Reshaping a minibinder for RlpA

The target is RlpA from Bacteroidota, a probable endolytic peptidoglycan transglycosylase, and the sequence used here may cover just one domain. Its site is made mostly of loops, with a little helix and strand, and mixes aromatic and charged side chains.

Target sequence: MRLSLHPSLLLACATLIISTTACSRKVTQNGKASYYADSFDGKRTANGETFRQRHLTAAHRTLPFGTRVKVVNIANGRTVKVRINDRGPFAPGRIIDLSKKAASKLGMINTGVANVEIKYKKPKK

The starting binder, 72 residues long: DEDEQYELYEEVRRLIRKGLESGEDDEYIIDKAVKFMRRFLERIGYEEKDFSHFRMRAYVKEVLAQVKEEMQ

This is the structural model for those sequences.
């Protein structure tokens, strides 16, 4: 049996997908968060900024720098908004590394790692 | 993706274990693993400017500590 997709059908699907992404829908991603060790304070992030534990910033593998992300700690329901200015993490199951201030607002300093849900507007880039 | 993350992790672990079993010092092992990690990330589509050398070293050091604990 040969499955052959008609070209106009593929075009229609692609058009629909483009239309839905242009509606500024929020994207949700689940995974683990950790936070930067203090030794990172003063080091350069991937976007060239100086990393500061006191700023509400985070690392993400693919989101454009400057993207604002809402992070929810699933265990306690606490939230924080962060700005992406770095790349990583690359450890399996980790989706975001937070500044210490952001991790503190999430109540995850003592655990070191937390299950989180992150929410952001789909980037146009 | 997740499969690529697990592949990277397992290869970094293997490289570290081989180095420790061969008696290589930690800094030499770390440098080799960071070079491998950089090449891996470039192969899967990351640009060189997206790599923080310091953060790659931190990742590798964490894996090194884990492998040492496993070998006790």
């Amino acid at each position: 049996m040969r499955l052959s997709l008609h070209p106009s059908l593929l075009l229609a699907c692609a058009t629909l997908i483009i239309s839905t992404t242009a509606c500024s829908r929020k994207v949700t991603q689940n995974g683990k968060a950790s936070y930067y060790a203090d030794s990172f304070d003063g080091k350069r992030t991937a976007n060239g900024e100086t990393f500061r534990q006191r700023h509400l910033t985070a690392a993400h593998r693919t989101l454009p720098f400057g993207t604002r992300v809402k992070v929810v700690n699933i265990a306690n329901g606490r939230t924080v908004k962060v700005r992406i200015n770095d790349r990583g993490p690359f450890a399996p199951g980790r989706i975001i590394d937070l500044s210490k201030k952001a991790a503190s607002k999430l109540g995850m300093i003592n655990t070191g790692v937390a299950n989180v849900e992150i929410k952001y507007k789909k980037p146009k880039k | 993706d997740e499969d690529e993350q697990y592949e990277l992790y397992e290869e970094v672990r293997r490289l570290i274990r081989k180095g420790l079993e061969s008696g290589e010092d930690d800094e030499y092992i770390i440098d080799k693993a960071v070079k491998f990690m950089r090449r891996f990330l470039e192969r899967i589509g990351y640009e060189e400017k997206d790599f923080s050398h310091f953060r790659m070293r931190a990742y590798v050091k964490e894996v090194l500590a884990q492998v040492k604990e496993e070998m006790q």

Every structure and outcome here comes from prediction, and none from experiment. Each design is compared with the template, the best sequence so far. The first template is the starting binder, which cannot be placed reliably on the target, so its residues have no dependable contacts.

The first design makes the substitution Tyr6Gln in the binder's first helix. It is predicted to be neutral, and the template stays. Gln6 lies against the target's Pro92, but exchanging a ring for a smaller polar side chain brings no clear gain.

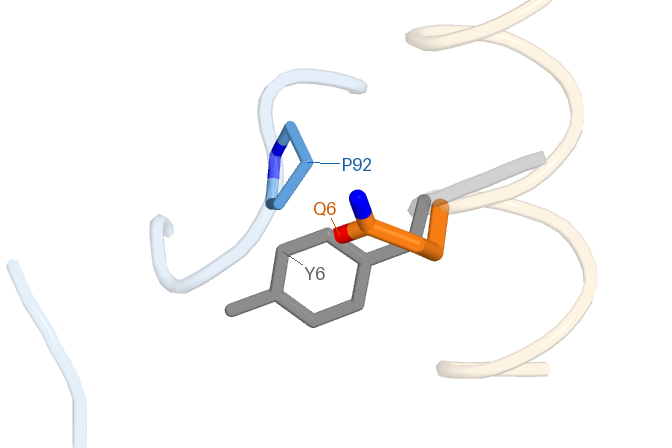
Tyr6Gln beside the target's Pro92, with the old side chain in gray, the new one in orange and target residues in blue. Only one of the repeated predictions is pictured each time, with dashes for its possible hydrogen bonds; the description keeps to bonds found in a majority of the models.

Next, Tyr46Lys in a binder loop is paired with Arg55Glu in the third helix. The design scores below the template. Its placement remains uncertain, so contacts cannot say whether the lost ring or the reversed charge matters more.

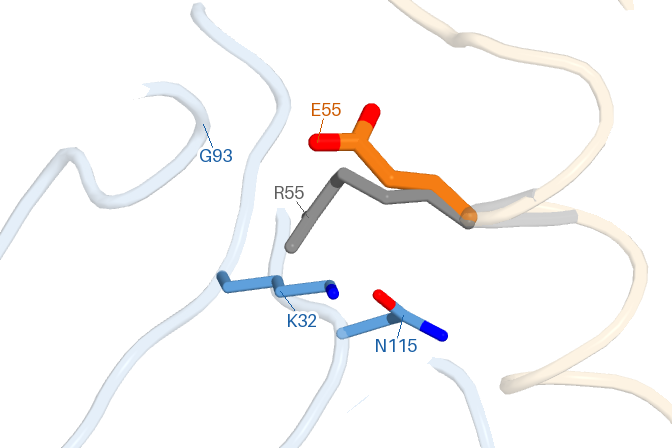
Arg55Glu, with the old binder overlaid on the new pose, near the target's Lys32, Gly93 and Asn115.

Tyr59Val puts a small, branched side chain in the third helix. The substitution is predicted to be deleterious. Valine suits helices rather poorly, which may contribute, but there is no trustworthy interface to inspect.

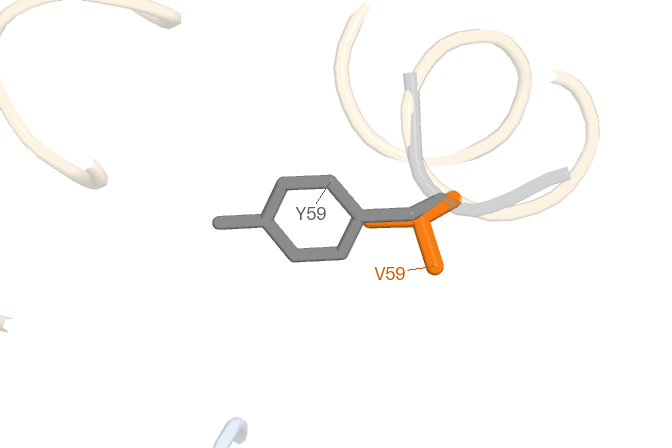
Tyr59Val, with the old binder overlaid on the new pose and no target residue close enough to draw.

Two charge reversals come together in Glu11Lys, in the first helix, and Lys49Asp, in a loop. This design scores below the template. The binder still has no settled position, and the two effects cannot be separated.

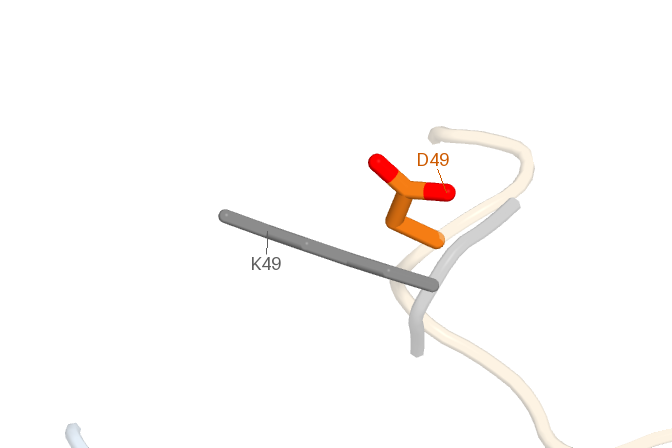
Lys49Asp, with no target residue close enough to draw.

Phe54Met replaces a rigid ring in the third helix with a flexible hydrophobic chain. It is predicted to be tolerated, with no real gain and no clearer placement, and it is not kept.

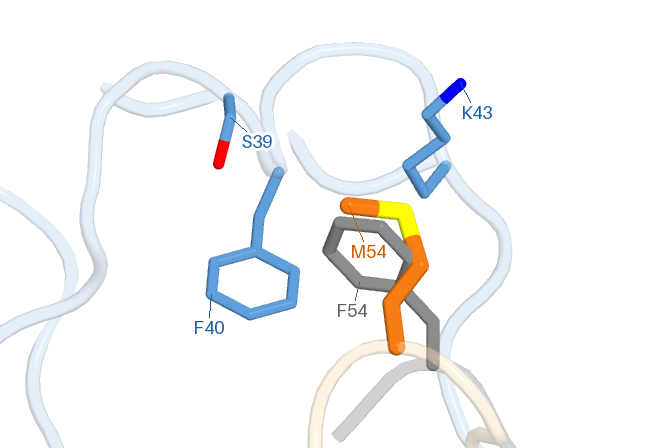
Phe54Met near the target's Ser39, Phe40 and Lys43.

With Arg55Asp, a long positive side chain in the third helix becomes short and negative. The change is predicted to be damaging. No reliable contacts explain it, though both designs with an acid here have now lost ground.

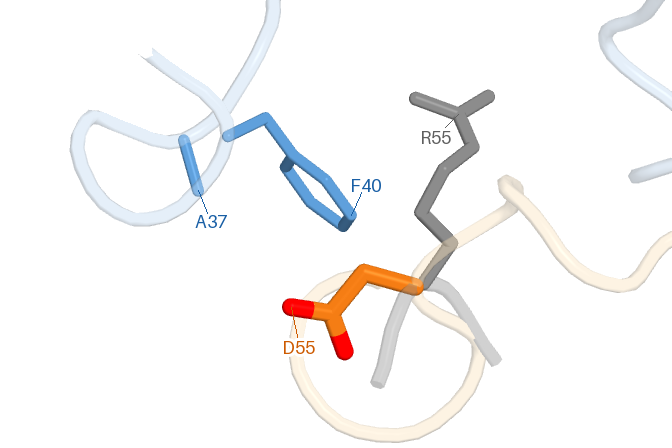
Arg55Asp, with the old binder overlaid on the new pose, near the target's Ala37 and Phe40.

Leu41Ile moves the branch point of a hydrophobic side chain in the second helix. The design scores about level with the template, which stays. This conservative change leaves the binder's position unresolved.

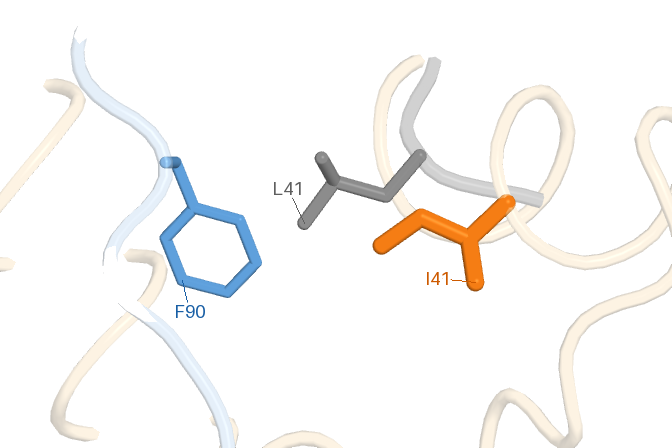
Leu41Ile near the target's Phe90.

Tyr59Met returns to the third helix with a longer, unbranched replacement for the ring. It scores below the template, again without a dependable pose. Methionine is comfortable in helices, so the loss of tyrosine itself looks a better explanation for both results at this position.

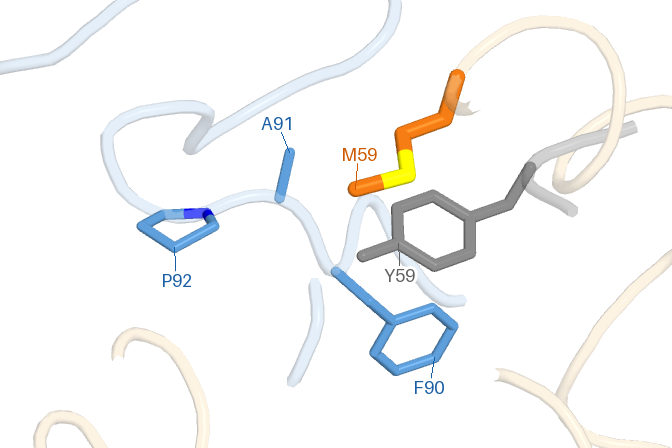
Tyr59Met near the target's Phe90, Ala91 and Pro92.

Gln5Leu exchanges a polar side chain in the first helix for a hydrophobic one of similar size. The design scores far above the template and takes its place. The binder now has a credible pose, with Leu5 nestled against the target's Arg61 and Phe90. Leucine probably covers the phenyl ring and the arginine's hydrocarbon stem better than glutamine, whose amide is costly to take away from water.

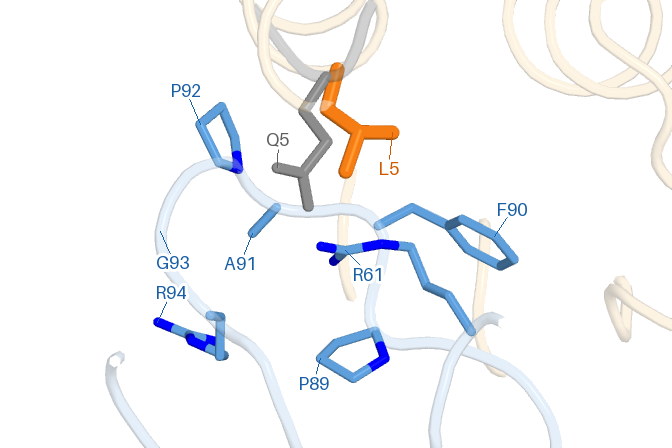
Gln5Leu beside the target's Arg61 and the loop from Pro89 to Arg94.

Phe54Tyr and Arg55Leu alter neighbors in the third helix. In the template, Phe54 touches the target's Phe40 and Lys43. Arg55 rests against the target's Tyr36 and Phe40, forms salt bridges with Asp86 and Asp97, and hydrogen bonds to the backbone of Arg87. The pair is predicted to be deleterious. Both new side chains keep the packing partners, and the binder's Ser52 gains a hydrogen bond to the target's Asp86, but Leu55 makes none of arginine's polar contacts. That loss is the likely cause, although Tyr54 may share in it.

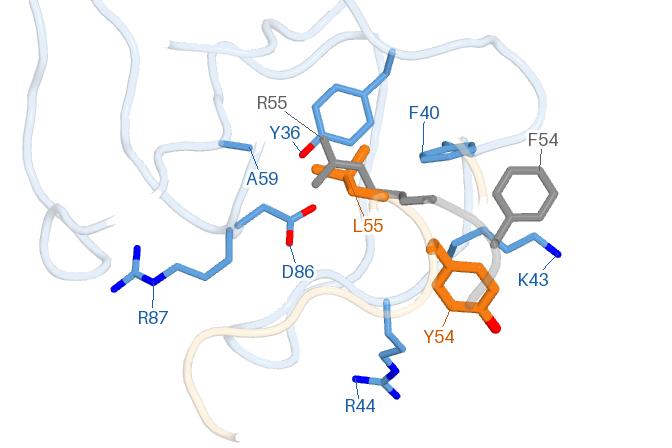
Arg55Leu and Phe54Tyr among target residues including Tyr36, Phe40, Lys43, Asp86 and Arg87.

Arg55Gly, made alone, removes the side chain that reaches those target rings, aspartates and backbone. It scores far below the template, and the binder can no longer be placed with confidence. Glycine gives up the packing as well as the polar contacts, and may loosen the helix. Arginine appears to suit this spot because its stem can lie against aromatic rings while its positive tip pairs with acids.

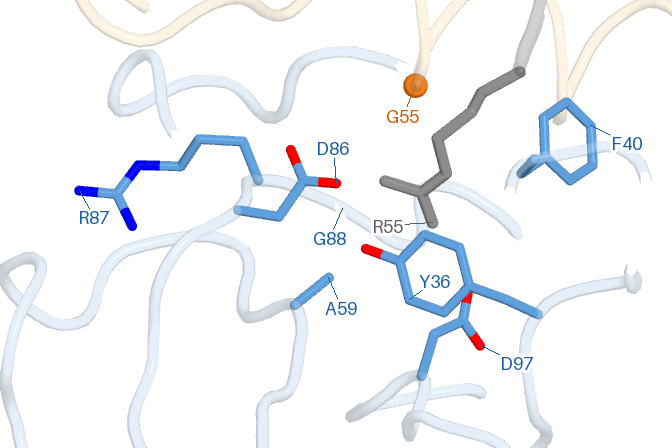
Arg55Gly among target residues including Tyr36, Phe40, Asp86, Arg87 and Asp97.

Phe54Leu and Ala58Gly both trim the third helix. Phe54 contacts the target's Phe40 and Lys43, while Ala58 has no consistent partner. Together they are predicted to be beneficial, and both enter the template. Leu54 meets the same two target residues, and Gly58 stays out of contact. Leucine may fit that surface more comfortably, but the contacts do not explain the gain, and neither substitution can be credited alone.

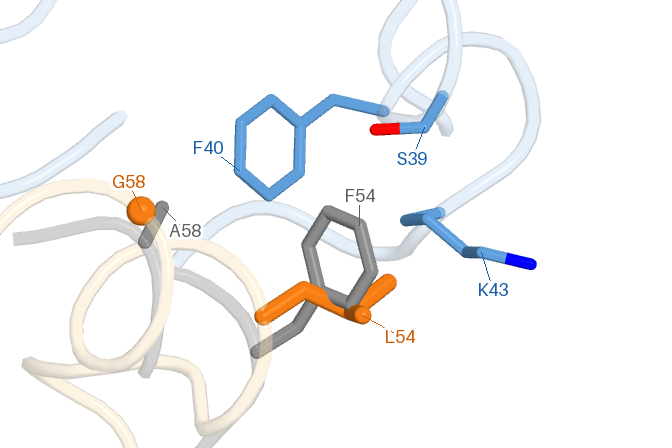
Phe54Leu and Ala58Gly, with the target's Ser39, Phe40 and Lys43.

The next design combines Ile16Val, at a first-helix position with no regular target contact, and Asp50Tyr, at a loop position lying against the target's Arg87. It scores far below the template. Tyr50 still touches Arg87 and also reaches the target's Ala46, while the binder's Leu5 loses a contact it had with the target's Pro92. Removing a negative charge beside an arginine may be costly, and valine could leave a gap within the binder.

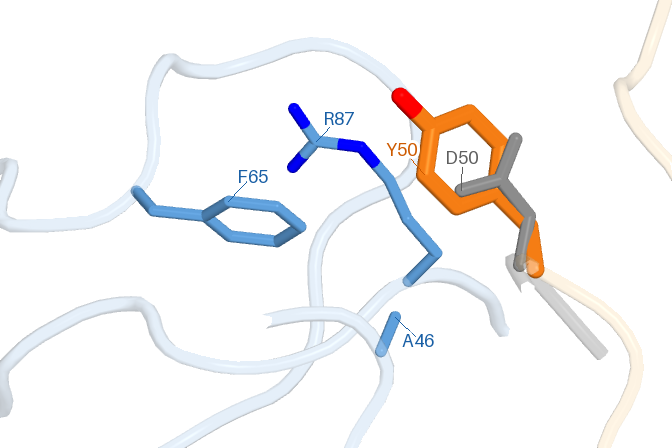
Asp50Tyr near the target's Ala46, Phe65 and Arg87.

Tyr6Gln is now paired with Tyr59Phe. In the template, Tyr6 leans on the target's Pro92 and Tyr59 on its Ala91. The combination is predicted to be damaging. Both new residues keep those partners, so the contacts offer no explanation. Since Tyr6Gln was neutral earlier, suspicion falls on the missing hydroxyl at position 59, though that earlier test used a different template.

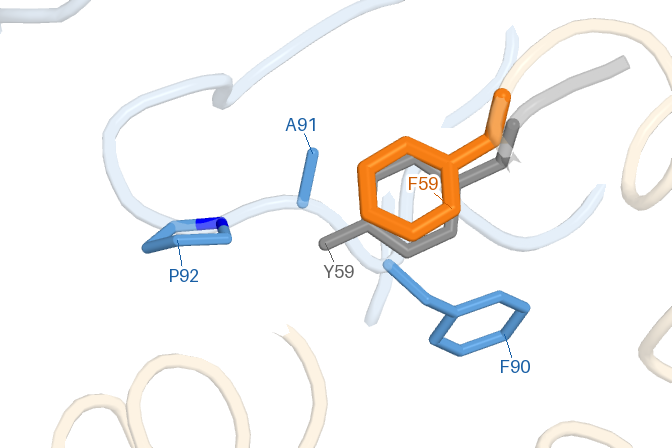
Tyr59Phe beside the target's Phe90, Ala91 and Pro92.

Tyr6Gln, Asp50Tyr and Tyr59Phe are then made together, at positions touching the target's Pro92, Arg87 and Ala91, respectively. The result scores far below the template. Those contacts persist, and Tyr50 adds the target's Ala46 and Phe65. The drop is larger than with the other two substitutions alone, which suggests that Tyr50 brings a cost of its own.

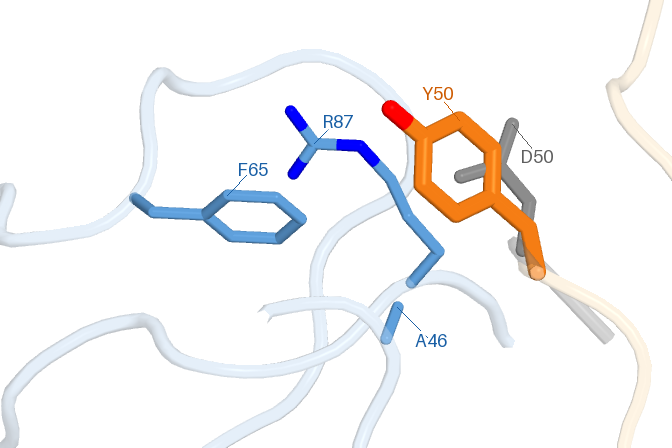
Asp50Tyr with the target's Ala46, Phe65 and Arg87.

Leu5Gln restores the original first-helix residue, and Leu41Tyr puts a ring in the second helix. Leu5 contacts the target's Arg61, Phe90 and Pro92, and Leu41 also touches Phe90. This pair is predicted to be strongly deleterious, and the binder's placement becomes uncertain again. Losing Leu5 could be enough, given what its arrival did, so the effect of Tyr41 remains unknown.

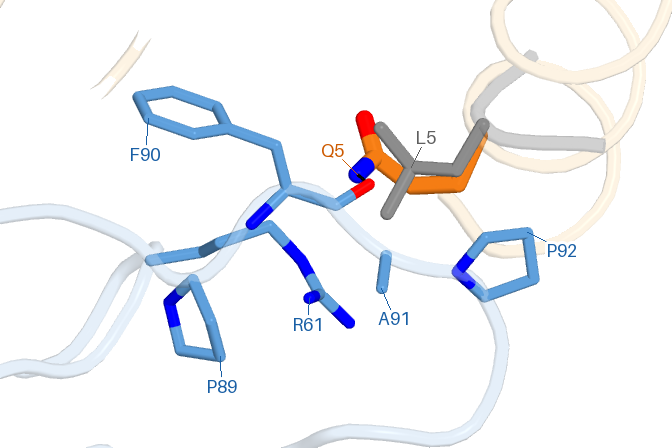
Leu5Gln near the target's Arg61 and the loop from Pro89 to Pro92.

Asp50Tyr is also tried alone, replacing the loop aspartate next to the target's Arg87. It scores below the template, despite touching the target's Ala46, Phe65 and Arg87. A wider footprint evidently need not help. Aspartate may offer a favorable charge near the arginine, although no salt bridge is seen, or may better support the shape of the binder's loop.

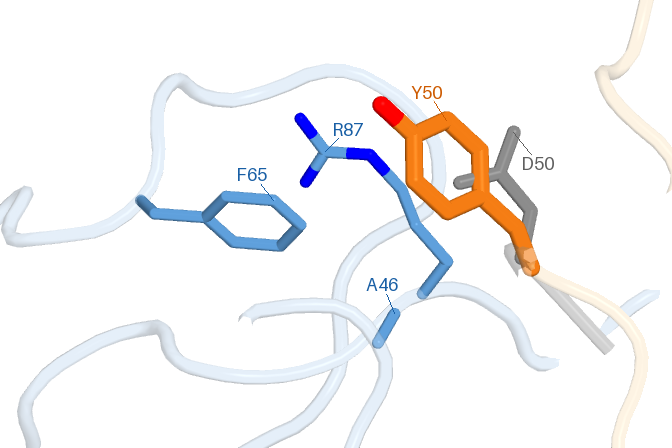
Asp50Tyr alone, near the target's Ala46, Phe65 and Arg87.

Tyr6Gln, Phe36Met and Met56Ala change one position in each binder helix. Tyr6 sits against the target's Pro92, while the other two have no lasting contact with the target. The set is predicted to be advantageous and becomes the template. Gln6 only grazes Pro92, and Met36 and Ala56 gain no partners. The benefit might come from how the helices fit together, but the contacts do not account for it, and no single substitution gets the credit.

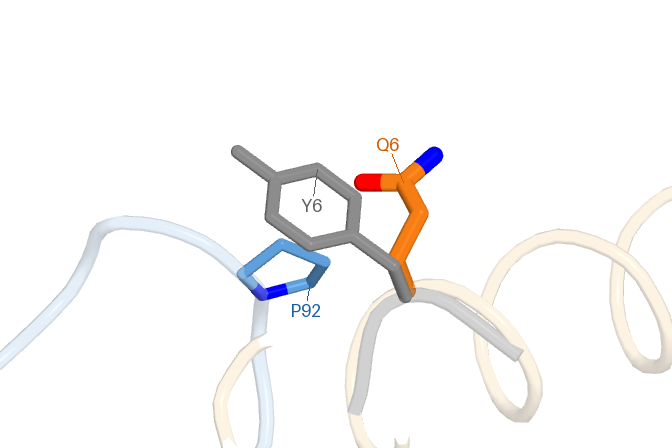
Tyr6Gln next to the target's Pro92.

Lys61Glu reverses a charge in the binder's third helix, at a position with no stable target contact. The design scores far below the template. Glu61 also finds no partner, but elsewhere the binder's Phe51 gains contact with the target's Phe90, and Leu54 loses one with the target's Ser39. An indirect effect on the helix or its seating is plausible, though these small shifts do not establish the cause.

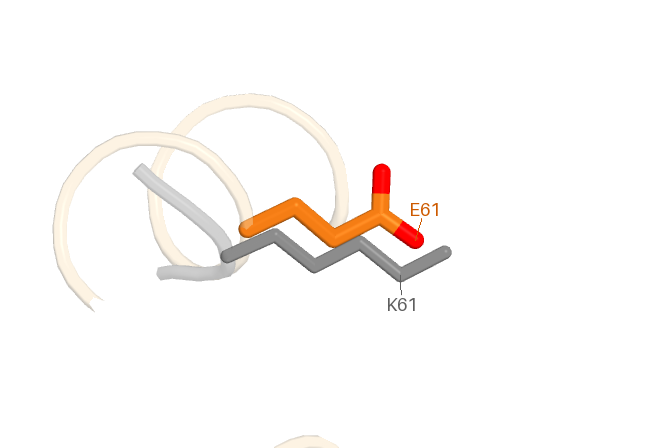
Lys61Glu, with no target residue close enough to draw.

The best design overall carries Gln5Leu, Tyr6Gln, Phe36Met, Phe54Leu, Met56Ala and Ala58Gly. It scores far above the starting binder, and its interface is predicted with confidence.

Final sequence: DEDELQELYEEVRRLIRKGLESGEDDEYIIDKAVKMMRRFLERIGYEEKDFSHLRARGYVKEVLAQVKEEMQ

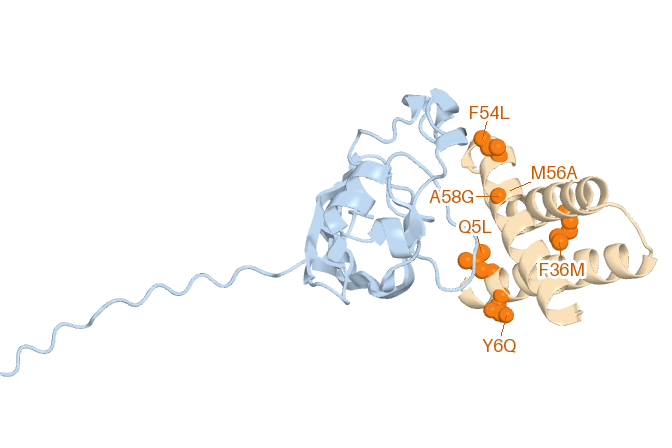
The final complex, with the target in pale blue, the binder in pale orange and side chains that differ from the start as orange spheres.

For this target, the predictions favor hydrophobic cover over the loop around its Phe90 and Pro92. Leucine at binder position 5 has the strongest support, touching both and the target's Arg61. The binder's Leu41 and Tyr46 also meet Phe90, and its Tyr9 meets Pro92. Tyrosine is preferred at binder position 59, against the target's Ala91, as every design replacing it scored lower.

The predictions also favor arginine at binder position 55, lying against the target's Tyr36 and Phe40 and reaching Asp86, Asp97 and the backbone of Arg87. Beside it, position 54 takes a hydrophobic side chain, leucine in the best design, against the target's Ser39, Phe40 and Lys43, while the binder's Ser52 also touches Phe40. Aspartate is preferred over tyrosine at binder position 50, next to the target's Arg87. Two binder glutamates complete the modelled interface, although neither was varied: Glu2 pairs with the target's Arg61 and hydrogen bonds to the Gly93 backbone, and Glu62 pairs with the target's Arg94.

The binder changes to avoid, on these predictions, are a return to glutamine at position 5, loss of Arg55 or Tyr59, tyrosine at position 50, and glutamate at position 61, even though that position has no steady hold on the target.